Biochemist: The target is a multiprotein-bridging factor 1 family protein from Streptomyces, possibly a single domain: MTEEQARGLGEYIKRLRESKGRGVRELARWSGLDAEVILRLESGHARHPRLDTLSSLASALEITLVDMLAESGQTTACGVPCIAAHLRQCYGHLPESVIREVEERVHRAASENDGVQQDLPPQQT

The starting design is a 63-residue minibinder: SELLWYLAALLGENPDVSEELLDAGHEIYKHAVKENPDDEMHRDGFRFFRRQARKIRAARRAQ

Modelled complex:
Amino acid sequence: MTEEQARGLGEYIKRLRESKGRGVRELARWSGLDAEVILRLESGHARHPRLDTLSSLASALEITLVDMLAESGQTTACGVPCIAAHLRQCYGHLPESVIREVEERVHRAASENDGVQQDLPPQQT
Amino acid sequence: SELLWYLAALLGENPDVSEELLDAGHEIYKHAVKENPDDEMHRDGFRFFRRQARKIRAARRAQ
């Protein structure tokens, strides 16, 4: 992950946490992470965050992991067309049905965040 | 590397993905890890992808 990607991820996580009125200690408790891990992420100093860590944060912040990744760096978030074009460019041997399924799943995840998951009740441990 | 993370994340949020997507994603990740063996993000992503795929297939077998 580049410095810009790590900074974008950290800024997004911090903004989302603050919009929900949560402190870093609360988020640590809800996600099962150390507060220090969250602080390193929010400051952009975690260049190799684990997907398990991000998945736990996304769940605690009530968004999908796909949405968290899409909002963090904006590089692949230029949209689902960018993902499909990248797959065709780098993995041109893939069946077209697989590439289309990836497109559909990314669009579905984005739609779920925008239309269905506007205000979920807290789903604590 | 961002593409690979999207593939892994899709599995965690879409348990109804096709077996073809599971197989393709596995080959993509395996290829990426072989080409860049020092990239921890690729190895972490592959581990996460494989775990999610295993959960999906186990759930399908239980149905």

How does it sit?

Structural biologist: Its first helix lays Trp5, Tyr6, Ala9 and Leu10 against a largely hydrophobic target surface. The following loop and second helix run along the target's Val98 to Arg105, while the third helix meets Arg50 to Ser55. All structures and outcomes here are computed predictions, with no experimental check.

Biochemist: Each round alters the template, our best design so far. What does Glu2Asp do in the first helix?

Structural biologist: The design ranks about the same, so Glu2 stays. Glutamate hydrogen-bonds to the target's Gln5, whereas the shorter aspartate only grazes Gln5 and Gln74. That bond seems to matter little.

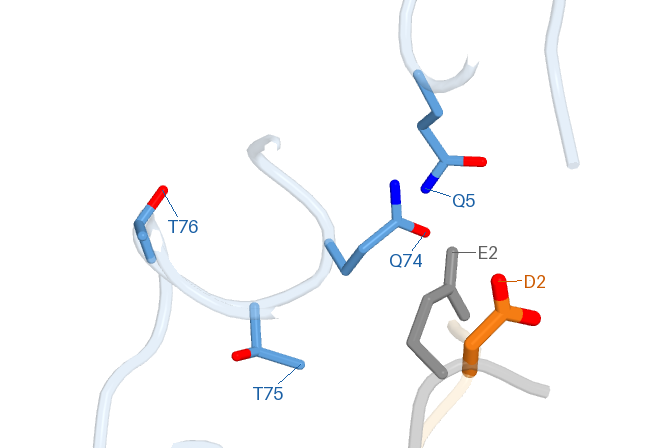
Glu2Asp near target Gln5 and Gln74, with the old side chain gray, the new one orange and target residues blue. In every panel, a dashed line is a polar contact in that particular model; a bond that most other predictions lack is treated as absent in the text.

Biochemist: And Ala9Met with Leu10Ala, further along that helix?

Structural biologist: The pair ranks worse and is dropped. Ala9 sits against the target's Leu65 and Val66, and Leu10 against Val102, Arg105 and Val106. The variant has no reliable placement. Methionine may crowd a tight spot, or alanine may leave a gap.

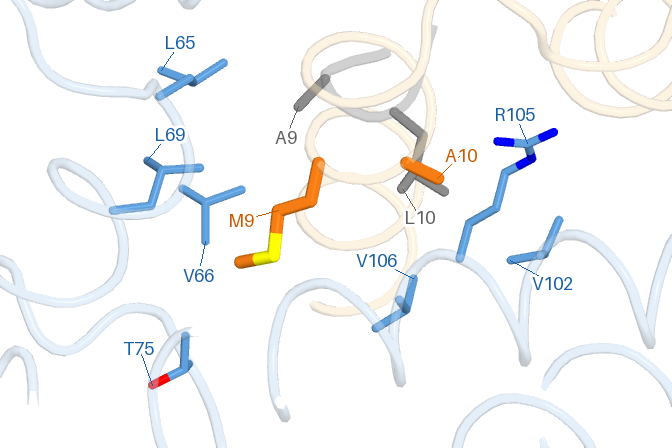
Ala9Met and Leu10Ala with target Leu65, Val66, Val102 and Val106.

Biochemist: What about Leu4Val, also in the first helix?

Structural biologist: Predicted affinity hardly moves, and the template stands. Leu4 only brushes the target's Tyr91, and valine makes no consistent contact, suggesting a peripheral position. Elsewhere, binder Glu27 gains a hydrogen bond to target His93, without evident benefit.

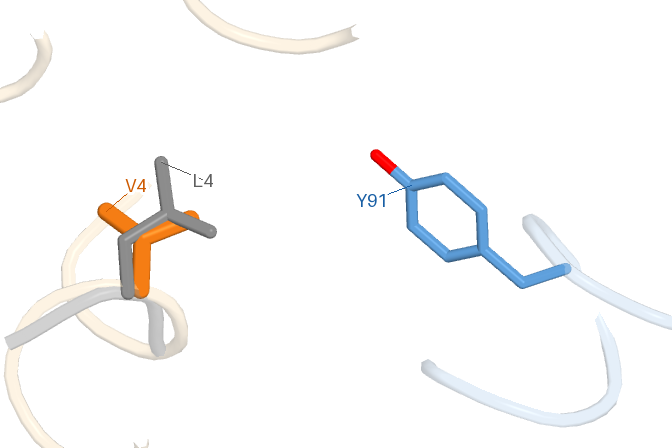
Leu4Val beside target Tyr91.

Biochemist: What happens when Glu13Lys reverses the charge at that helix's end?

Structural biologist: It is predicted to bind more weakly, so glutamate stays. Glu13 rests on the target's Thr64, Leu65 and Val66, hydrogen-bonding to the backbone of the latter two. These begin a helix, where exposed amide groups typically welcome a carboxylate. Lysine cannot accept such bonds, which may be why its binding mode is uncertain.

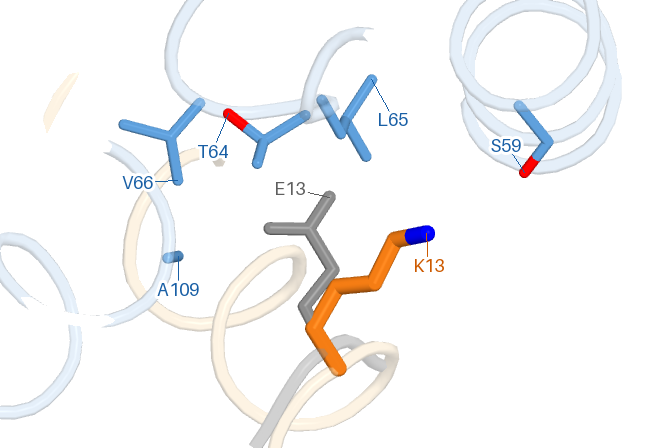
Glu13Lys beside target Thr64, Leu65 and Val66.

Biochemist: How does Ala8Met fare, midway along the helix?

Structural biologist: Predicted affinity falls, and it is discarded. Ala8 scarcely reaches the target's Leu51, and with methionine the complex cannot be placed with confidence. Perhaps there is little room, but the contacts don't settle it.

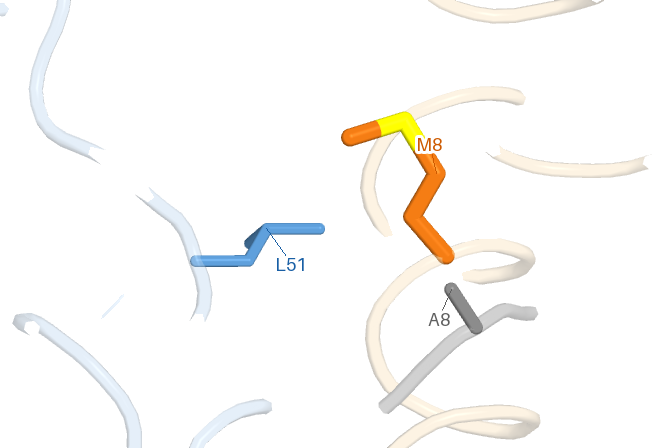
Ala8Met near target Leu51.

Biochemist: And Phe48Gly, in the third helix?

Structural biologist: That ranks worse, so Phe48 remains. Its ring covers the target's Leu51, Asp52, Ser55 and Leu65. Glycine removes that cover and tends to destabilize helices; either could explain why no dependable pose emerges.

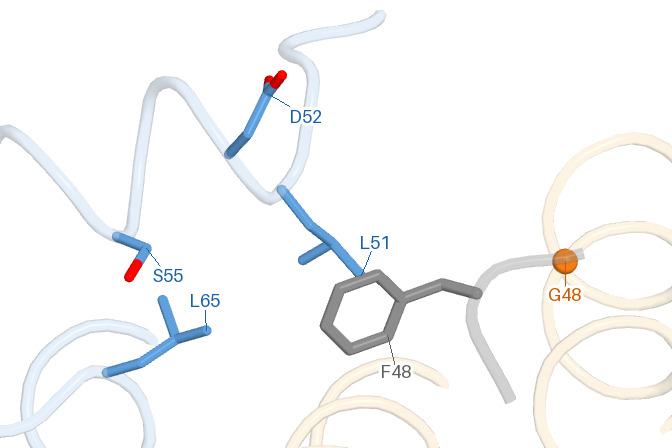
Phe48Gly with target Leu51, Asp52, Ser55 and Leu65.

Biochemist: What if Glu13Asn, Ile28Thr and Phe48Arg come together, one in each helix?

Structural biologist: Predicted affinity falls sharply, and none is kept. The binder gives up its carboxylate at the target's Leu65 and Val66, the isoleucine lying on Tyr91 and Leu94, and the ring over Leu51. Losing hydrophobic surface plausibly hurts, but the pose is uncertain and no single substitution can be blamed.

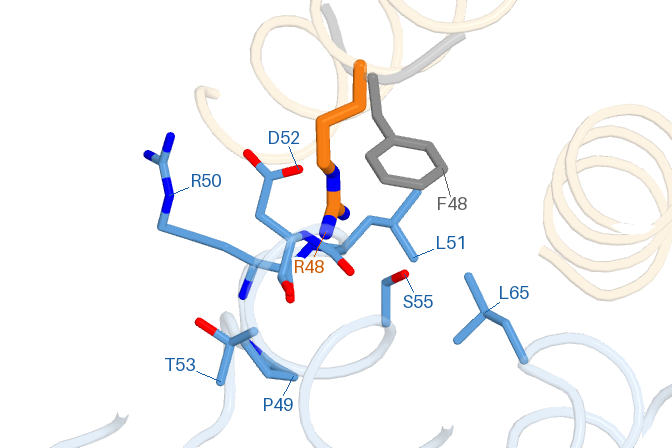
Phe48Arg, overlaid on the earlier design's pose, near target Leu51, Asp52 and Leu65.

Biochemist: What comes of Leu3His, early in the first helix?

Structural biologist: It is predicted to bind more tightly and becomes the template. Leucine lies against the target's His86, Leu87 and Tyr91; histidine settles against Ile83 and His86. Binder Tyr6 also gains a hydrogen bond to the target's Leu69 backbone, and binder Glu20 meets Val98. The flat, polar ring may suit this partly polar spot, or the gain may come from those wider adjustments.

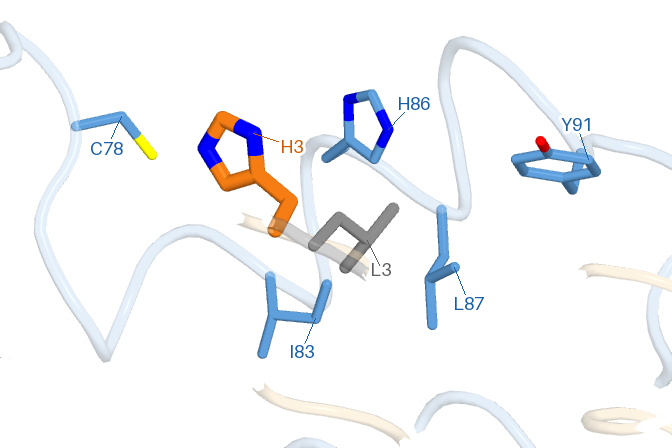
Leu3His among target Ile83, His86, Leu87 and Tyr91.

Biochemist: With His3 in place, what does Glu13Ile do?

Structural biologist: The design ranks worse, leaving the template unchanged. Isoleucine touches the target's Val66 but cannot reproduce glutamate's hydrogen bond to the Leu65 backbone, and binder Tyr6 loses contact with Val66. A branched hydrocarbon seems poorly suited to these backbone amides.

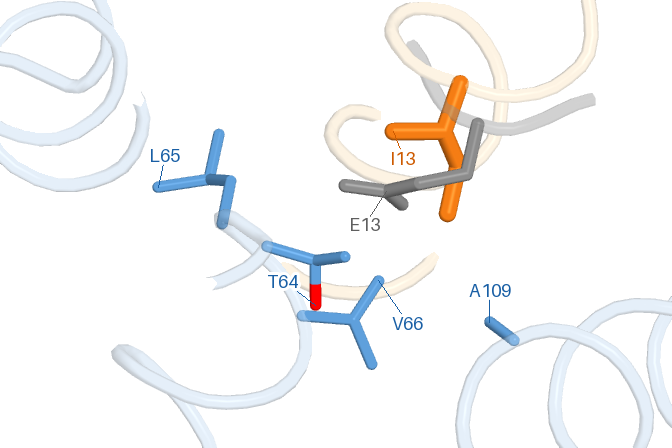
Glu13Ile beside target Thr64, Leu65 and Val66.

Biochemist: And Glu13Ala, with Asn14Glu and Val17Ile in the adjoining loop?

Structural biologist: The ranking is essentially level, so they aren't adopted. Alanine loses the bond to the target's Leu65, while Glu14 turns a hydrogen bond with target Arg105 into a salt bridge. Ile17 makes less contact with Arg105 than valine does, and binder Tyr6 loses its bonds to the target backbone. Gains and losses may cancel.

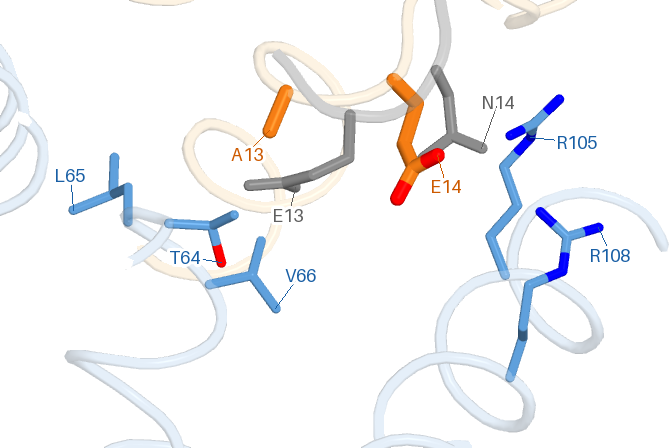
Asn14Glu and Glu13Ala with target Leu65, Val66 and Arg105.

Biochemist: What about Glu2Lys with Leu21Gln, in the second helix?

Structural biologist: Weaker binding is predicted, and both are dropped. Either residue at position 2 only skims the target's Gln5. Leu21, however, presses on target Glu101 and Val102, while glutamine hardly reaches Glu101. The binder shifts, losing its Asp16 salt bridge to Arg105 and its Ser18 backbone bond to Glu101. Losing leucine's hydrophobic contact is the likelier cause, though it isn't isolated.

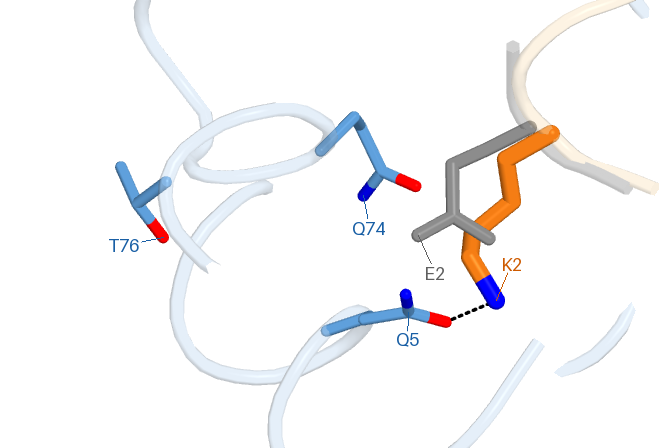
Glu2Lys near target Gln5 and Gln74.

Biochemist: How do Val17Ala and Ser18Thr fare in the loop?

Structural biologist: They rank worse and aren't retained. Threonine preserves serine's hydrogen bonds to the target's Glu101 and adds some packing. But alanine largely gives up valine's contact with target Arg105, and binder Leu21 comes off Val102. The loop may seat the second helix less well.

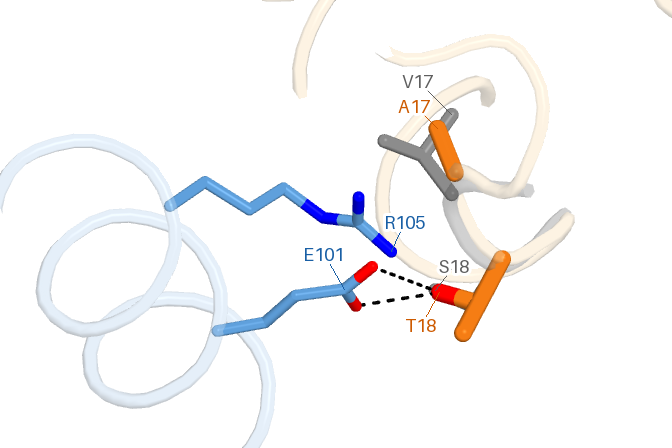
Ser18Thr and Val17Ala beside target Glu101 and Arg105.

Biochemist: And Glu13Ala with Asn14Glu, leaving Val17 alone?

Structural biologist: Predicted affinity is about unchanged, so the template holds, and the earlier Val17Ile apparently makes little difference. Glu14 forms salt bridges with the target's Arg105 and Arg108, while Ala13 just grazes Val66 and binder Tyr6 again loses its backbone bonds. The hydrogen bond from position 13 thus appears dispensable, at least alongside Glu14.

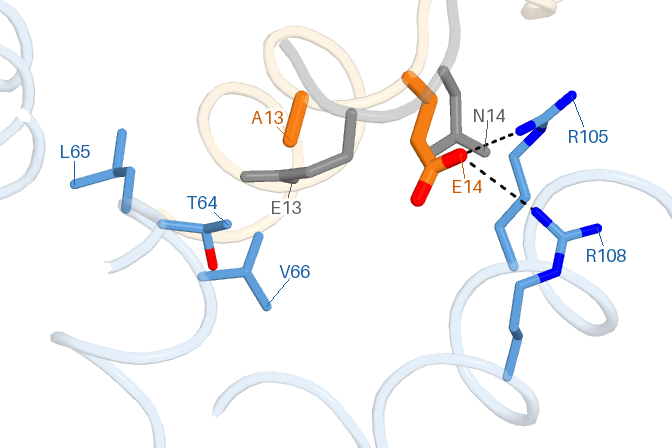
Asn14Glu and Glu13Ala with target Val66, Arg105 and Arg108.

Biochemist: What does Leu10Ile with Glu13Asp give?

Structural biologist: Predicted affinity rises, and both enter the template. Aspartate hydrogen-bonds to the backbone of the target's Leu65 and Val66, where glutamate in the preceding template reaches only Leu65. Isoleucine keeps contact with target Val106, trading Val102 for Arg105 and Ala109. Binder Tyr6 loses touch with Val66. The shorter acid may cap the target helix more neatly, but either substitution could supply the gain.

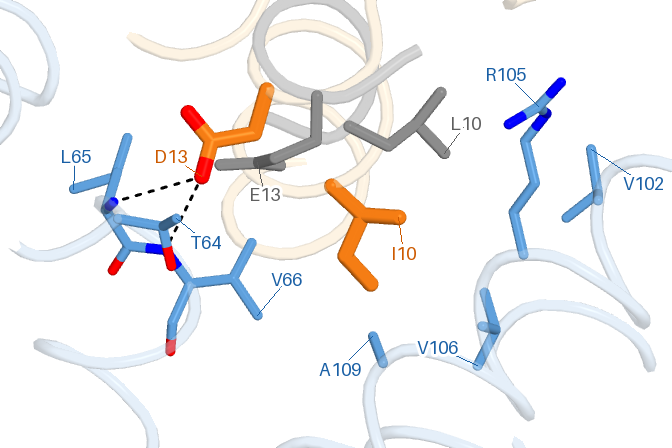
Leu10Ile and Glu13Asp with target Leu65, Val66, Arg105, Val106 and Ala109.

Biochemist: And Tyr6Met, Leu22Ile and Arg51Lys, spread across the three helices?

Structural biologist: This design ranks better, and all three are carried forward. Tyrosine by now leans on the target's Leu69, whereas flexible methionine reaches Val66, Thr75, Ile83 and Val106. Position 22 has no lasting target contact either way, and Lys51 retains arginine's salt bridge to target Asp52. Binder His31 loses a hydrogen bond to Tyr91. Methionine's fit in a mostly hydrophobic hollow is a plausible explanation, though it is never tested alone.

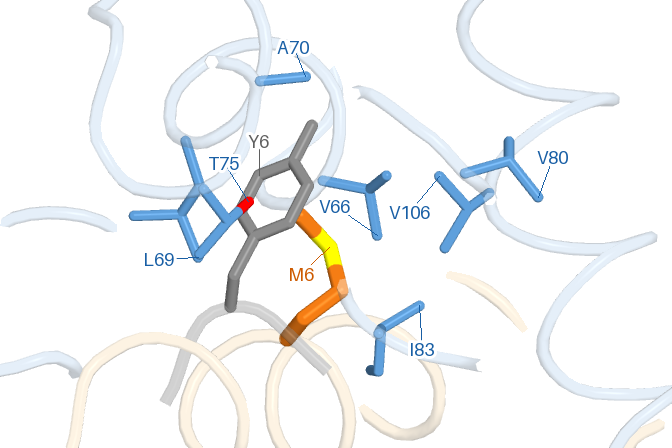
Tyr6Met among target Val66, Leu69, Thr75, Ile83 and Val106.

Biochemist: What about Leu7Ile and Ala9Gly, with Arg47Glu in the third helix?

Structural biologist: The design is predicted to bind much more weakly and is set aside. Ile7 loses leucine's contact with the target's Val102, and Gly9 scarcely meets Leu65 and Val66. Glu47 replaces a like-charge encounter with target Arg50 by a salt bridge, but forfeits the one to Asp52. Poorer packing and a glycine within the helix may outweigh any electrostatic benefit, though their effects can't be separated.

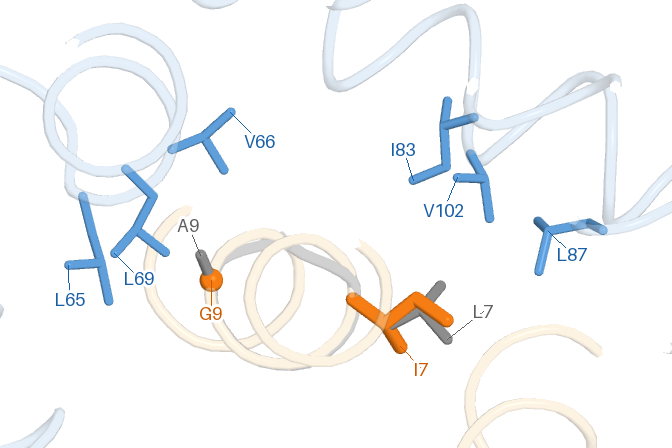
Ala9Gly and Leu7Ile with target Leu65, Val66, Leu87 and Val102.

Biochemist: Which design is best overall?

Structural biologist: The one carrying Leu3His, Tyr6Met, Leu10Ile, Glu13Asp, Leu22Ile and Arg51Lys. It ranks far better than the start, with a confidently predicted interface: SEHLWMLAAILGDNPDVSEELIDAGHEIYKHAVKENPDDEMHRDGFRFFRKQARKIRAARRAQ

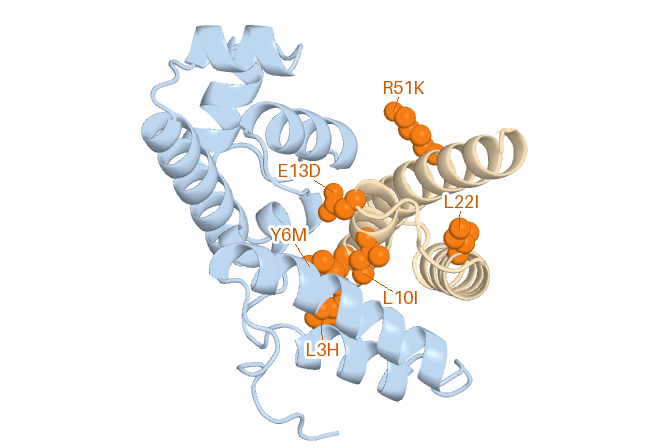
The whole final complex, with the target pale blue, the binder pale orange and side chains that differ from the start as orange spheres.

Biochemist: So what does this target want from a binder?

Structural biologist: The predictions favor a first helix with closely fitted hydrophobic side chains: Met6 toward the target's Val66 and Ile83, Leu7 on Val102, and Ile10 on Val106. Trp5 lies on Leu51, Leu54 and Leu69, though it is never varied. Alanine suits positions 8 and 9, and histidine suits position 3, beside target His86. A short acid at 13 can bond to the target's Leu65 and Val66 backbone.

Around that core, the best design keeps Leu21 on target Val102, Ile28 on Tyr91 and Leu94, and Phe48 over Leu51 and Leu65. Polar Asn14, Asp16 and Ser18 engage the target's Arg105 and Glu101, and a positive residue at 51 pairs with Asp52.

The predictions disfavor methionine at 8, lysine or isoleucine at 13, and glycine at 48. They also caution against resizing Ala9, shrinking Leu10 or Val17, or making the hydrophobic contacts polar at 21, 28 and 48, although that evidence comes from combined substitutions. An added salt bridge is no guarantee of tighter predicted binding when other contacts are lost.